User: What surface does this nanobody cover on its target, a bacterial DUF2188 domain-containing protein?

Target: MSGKNQWVVRNGDKWGVRGEGNDRLTSVHDTQQEAFERARDIARNQGSEVLIQGEDGKIRERNSYGKDPFPPPG

Starting nanobody: QLQLVESGGGLVQAGGSMRLSCAASGSYIIGTSGWHRQAPGKQRELVAAIDAFDPSYDDSVKGRFTISRDNTKNTVYLQMNSLKVEDTAVYYCARRAWFDDVRQTYWGQGTQVTVSS

The two are predicted to dock like this:
Amino acid sequence: MSGKNQWVVRNGDKWGVRGEGNDRLTSVHDTQQEAFERARDIARNQGSEVLIQGEDGKIRERNSYGKDPFPPPG
Amino acid sequence: QLQLVESGGGLVQAGGSMRLSCAASGSYIIGTSGWHRQAPGKQRELVAAIDAFDPSYDDSVKGRFTISRDNTKNTVYLQMNSLKVEDTAVYYCARRAWFDDVRQTYWGQGTQVTVSS
Repeated sequence: MSGKNQWVVRNGDKWGVRGEGNDRLTSVHDTQQEAFERARDIARNQGSEVLIQGEDGKIRERNSYGKDPFPPPG
Repeated sequence: QLQLVESGGGLVQAGGSMRLSCAASGSYIIGTSGWHRQAPGKQRELVAAIDAFDPSYDDSVKGRFTISRDNTKNTVYLQMNSLKVEDTAVYYCARRAWFDDVRQTYWGQGTQVTVSS
């Protein structure tokens, strides 16, 4: 069962983790790195991706942990 | 289209150091980046990779090589210390990128690193 992609988003002066399609944040963290690490743990466990907002509010990074490993298979 | 420009390779004595650079151009969503190498007669192998924050390394280079990113220059580096003759190979940088939600993997043309005894 594949899980939801995880979003790392700005939350005021802090950073939030949210499952794709959810209205509520799963967690709130002081830094983007802390939020990313939490989101990555979730994505690794369920074979999904992490999408990360930059300081400007736009998605700037996307990392895959299941269906698109690095290096690419074959 | 994304282009990767590798630099920094060449000839170095064993025990020496060298830094490889992989600069990218364009506007895109950044994915995982890494360095691979291919010695003559061997398969291309992953040397190091870095996602948004965390590096990972092949066991043969741990403690000697360091991968890093400079997002302001859109560049990934591989710092190679304590070089050994067996590190001799063509080194390729690779980067995942998304353009309009389409994922692609880009490879540099490769740069020769030769470690002499």

Expert: It covers a helix face bearing F36 and R40, a strand from R60 to N63, and a proline-rich loop around F70. Numbering is sequential along each chain and follows no antibody scheme. All structures and binding outcomes here are computed predictions, not measurements.

User: The first step is R103Y in CDR3, where arginine forms a salt bridge with target D68. What happens?

Expert: Predicted affinity falls. Tyrosine still touches D68 but cannot pair with its charge, a likely cause. Binder D101 also loses its bridge to target R62.

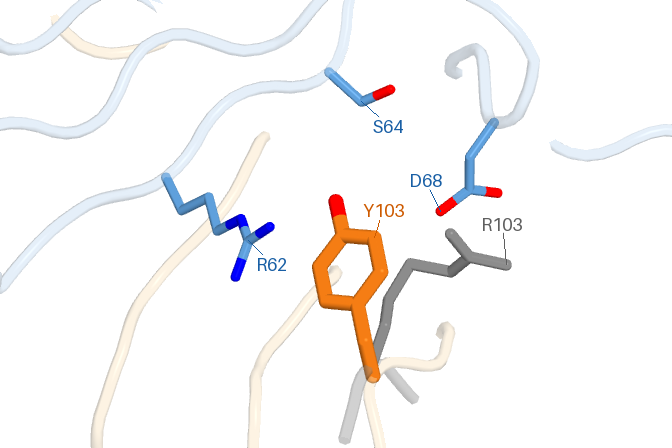
R103Y is shown with the old side chain gray, the new one orange, and target R62, S64 and D68 blue. Dashes in these pictures mark polar contacts in a single prediction; the text counts only contacts that most of the models share.

User: What about I29Y/D101W? I29 in CDR1 lies against target I59 through R62, and D101 in CDR3 pairs with R62.

Expert: Computed binding goes down sharply, and no reliable pose emerges. Added bulk or the lost charge pair could be responsible.

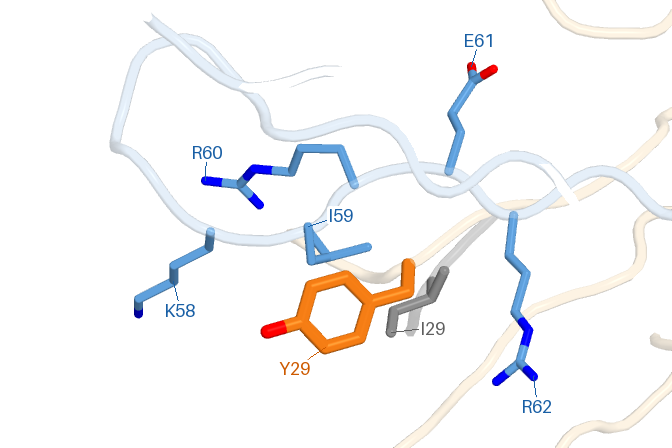
I29Y is shown beside target K58 through R62.

User: And A52H/R103Y? A52 in CDR2 touches target F36 and hydrogen-bonds through its backbone to N63, while R103 pairs with target D68.

Expert: This is expected to be a weaker binder, with an uncertain placement. R103Y is already unfavorable alone, so histidine's share is unclear.

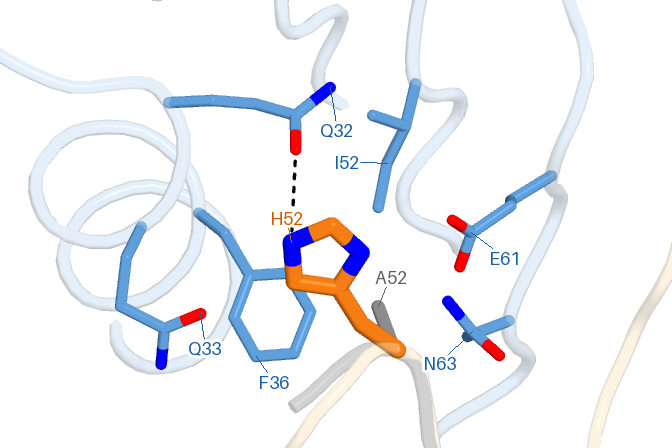
A52H appears near target F36, E61 and N63.

User: G31L/S33D changes CDR1, where the glycine grazes target R62 and N63 and the serine grazes F70. How does it fare?

Expert: Predicted affinity falls steeply. With no dependable pose, I can only suggest that leucine crowds the strand or that aspartate sits poorly beside the nonpolar ring.

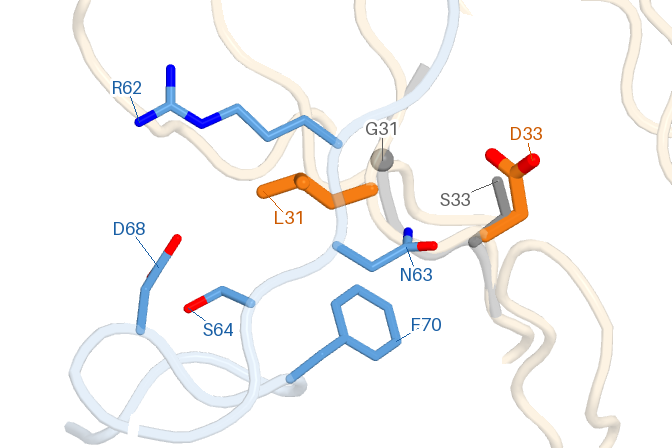
G31L/S33D is laid onto the earlier pose, near target R62, N63 and F70.

User: Next is F53L/T105I. F53 in CDR2 rests on target Q32, Q33 and F36, and T105 in CDR3 on target P72.

Expert: The pair is predicted to weaken binding greatly, leaving the pose unresolved. Leucine may cover the helix less well than a ring, but neither mutation is isolated.

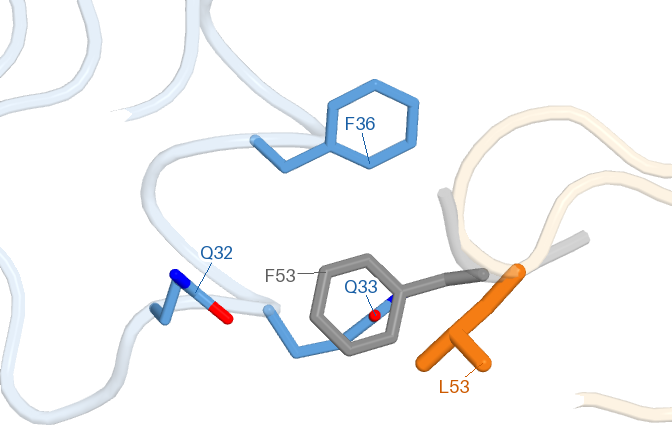
F53L is drawn with target Q32, Q33 and F36.

User: What of F53L/R96H? Besides that helix contact, it changes a CDR3 arginine that pairs with target D68, hydrogen-bonds to the loop backbone and touches F70 and P72.

Expert: Computed binding drops heavily, again without a trustworthy pose. Histidine is shorter and mostly neutral, so it probably cannot replace arginine, though F53L may also be responsible.

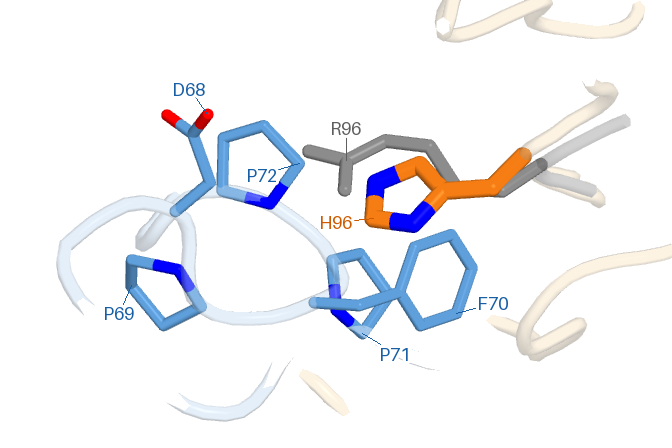
R96H is shown against target D68 through P72.

User: And I30R? This CDR1 isoleucine makes backbone hydrogen bonds with the backbone of target R60 and R62.

Expert: Predicted affinity rises, making this the running best. Arginine keeps the backbone pairing and adds packing and a salt bridge with target E61, the likely source of the gain. Binder W98 also picks up contacts with target E49 and the R62 backbone.

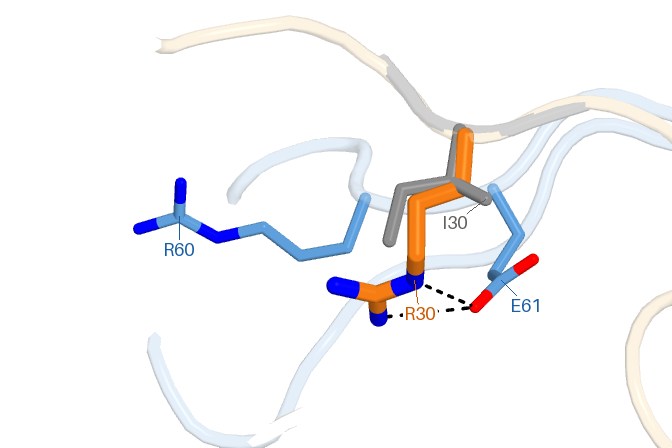
I30R appears beside target R60 and E61.

User: From there, R30D reverses the charge facing target E61. What follows?

Expert: The mutation is predicted to weaken binding. The backbone bonds survive, but aspartate puts a negative charge near E61, presumably turning attraction into repulsion. R30 stays.

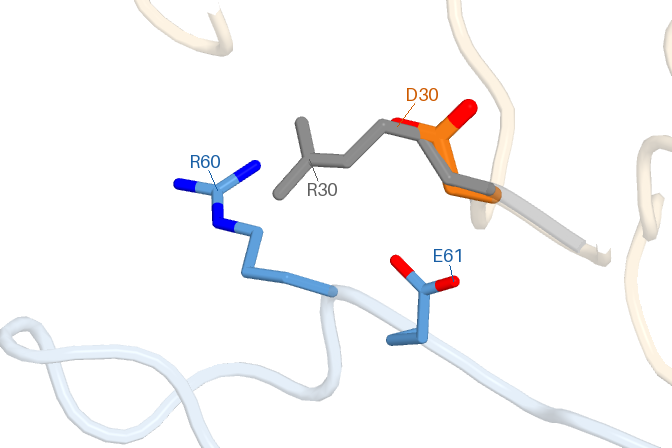
R30D appears beside target R60 and E61.

User: How about D51E in CDR2? The aspartate touches target F36 and N63, pairs with R40 and hydrogen-bonds to Y65.

Expert: Computed binding goes down. Glutamate retains only the N63 contact. Since the charge is unchanged, its extra length probably misplaces the carboxylate.

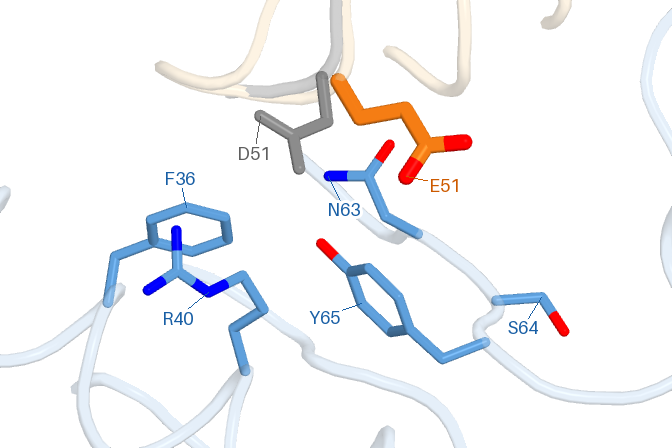
D51E is shown among target F36, R40, N63 and Y65.

User: What does I29F do? In the running best, the isoleucine nestles against target I59, E61 and R62.

Expert: A much weaker binder is expected. Phenylalanine touches I59 and R60 but loses E61 and R62. An aromatic ring may fit this spot poorly, consistent with the earlier variant containing I29Y.

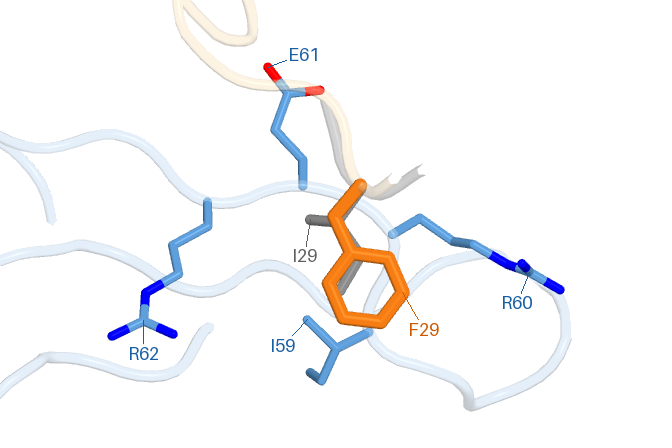
I29F is drawn along target I59 through R62.

User: And D101I, replacing the salt-bridge partner of target R62?

Expert: Predicted affinity falls a long way, and the nanobody has no clear placement. Isoleucine, like tryptophan earlier, cannot pair with arginine's charge, which suggests the acid matters.

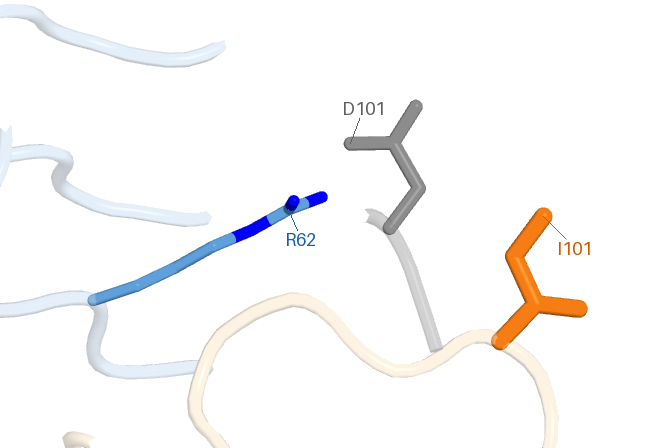
D101I is laid onto the earlier pose beside target R62.

User: D54I changes a CDR2 aspartate that pairs with target R40 and lies close to the acidic E37. What is the result?

Expert: It is predicted to strengthen binding and joins I30R in the running best. Isoleucine lies against both E37 and R40, and binder T32 gains a hydrogen bond to target N63. Relieving repulsion while keeping the packing apparently outweighs the lost salt bridge.

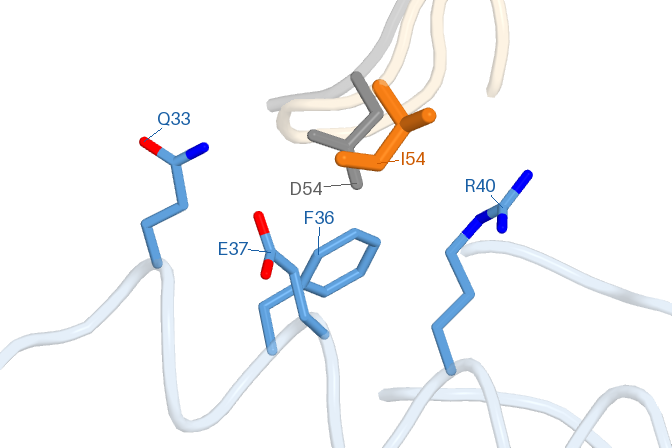
D54I is shown with target Q33, F36, E37 and R40.

User: What about G31S, at the glycine that brushes target R62 and N63?

Expert: Computed binding goes down sharply. Serine hydrogen-bonds to the R62 backbone and binder T32 gains a backbone bond to N63, but binder D51 and A52 lose contacts with N63. Even a small side chain may disturb this close fit.

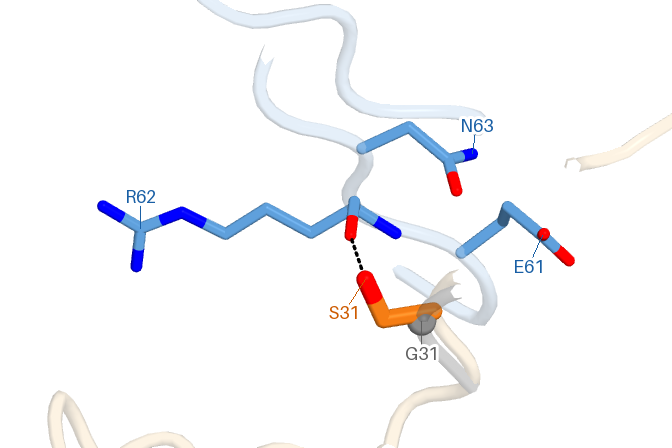
G31S appears next to target E61, R62 and N63.

User: D51A trims the aspartate that meets target F36, R40, N63 and Y65. How does that compare?

Expert: Predicted affinity falls greatly. Alanine only skims N63, and neighboring binder residues A52 and I54 lose contacts too. Together with D51E, this suggests the site needs both aspartate's charge and its length.

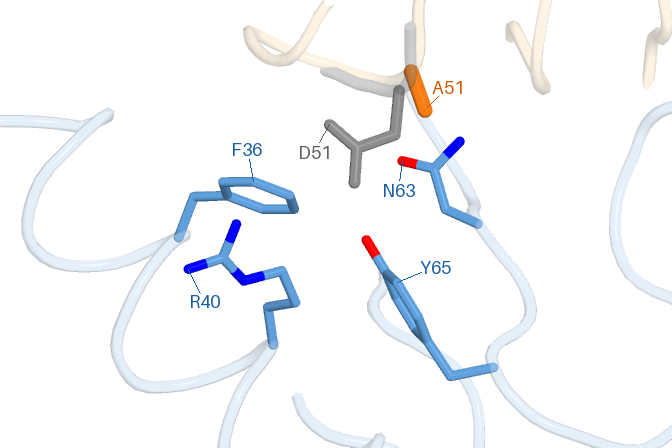
D51A is shown among target F36, R40, N63 and Y65.

User: And R30W/A94V? The arginine pairs with target E61, and A94 in CDR3 touches target F70.

Expert: This variant is expected to be a far weaker binder. Tryptophan keeps the backbone bonds and E61 packing without the salt bridge, and valine still touches F70. Lost charge or crowding could contribute, but the effects cannot be separated.

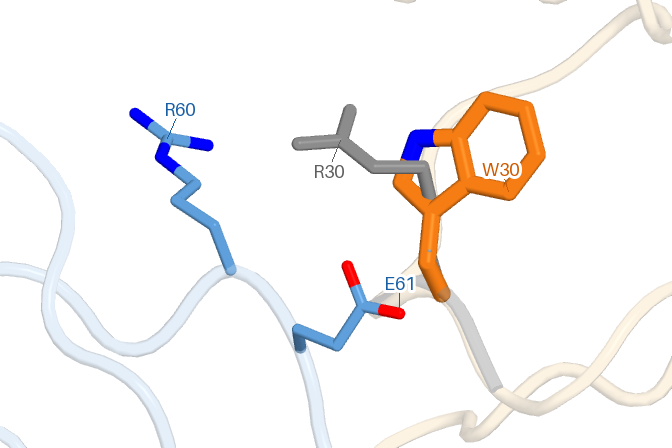
R30W is drawn with target R60 and E61.

User: I54G removes the side chain lying on target E37 and R40. What then?

Expert: Computed binding drops steeply, with no settled pose. Glycine also lacks a negative charge, so avoiding repulsion seems insufficient. The position probably needs packing or a less flexible backbone, and I54 stays.

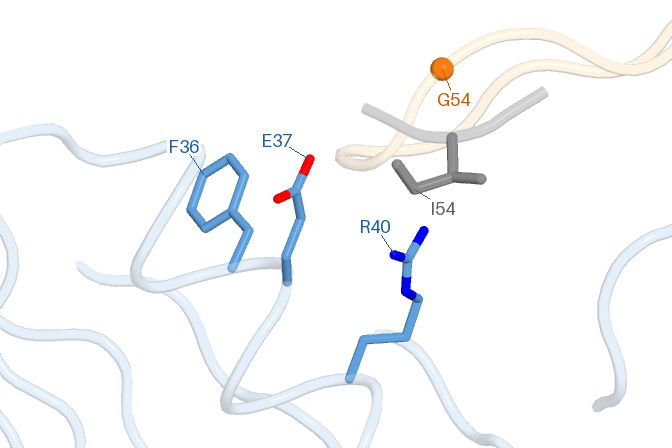
I54G appears near target F36, E37 and R40.

User: What about F53Y/S56E in CDR2? The phenylalanine sits on target Q32, Q33 and F36, while the serine has no consistent target contact.

Expert: Predicted affinity rises, and both mutations are kept. Tyrosine preserves the ring packing and hydrogen-bonds to Q32, while glutamate forms salt bridges with target R40 and R44. Either or both could explain the gain.

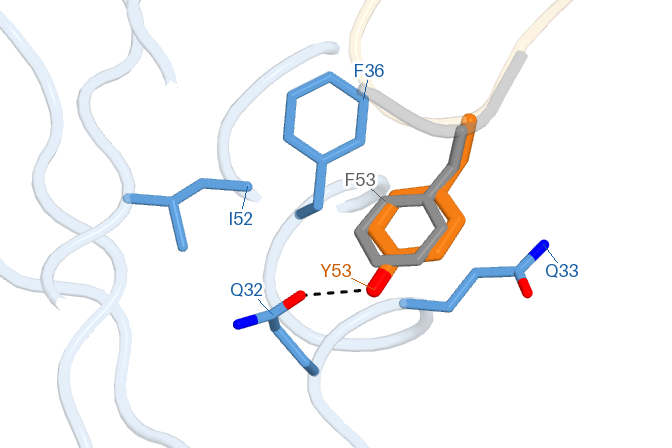
F53Y is shown with target Q32, Q33, F36 and I52.

User: Which design is best overall?

Expert: The one carrying I30R/F53Y/D54I/S56E, which has a confidently modelled interface and is expected to be a much stronger binder than the start.

Its sequence: QLQLVESGGGLVQAGGSMRLSCAASGSYIRGTSGWHRQAPGKQRELVAAIDAYIPEYDDSVKGRFTISRDNTKNTVYLQMNSLKVEDTAVYYCARRAWFDDVRQTYWGQGTQVTVSS

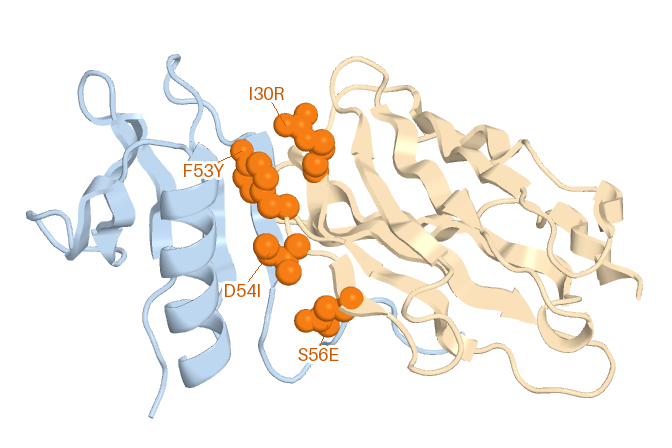
The final complex shows the target in pale blue and the binder in pale orange, with side chains changed from the start as orange spheres.

User: So what does this target want from a binder?

Expert: Along the target strand, the predictions favor backbone pairing at binder position 30, with a positive side chain facing target E61. They also favor aliphatic isoleucine at binder position 29, glycine at 31, and an acid at 101 facing target R62.

Against the helix, they favor aspartate at binder position 51 and an uncharged packing side chain at 54. Tyrosine at 53 and glutamate at 56 are supported as a pair. At the target loop, they favor keeping binder R103, and probably R96, beside target D68.

They argue against aromatic bulk at binder position 29, an acid at 30, a side chain at 31, lengthening or trimming 51, glycine at 54, and uncharged replacements at 101 or 103.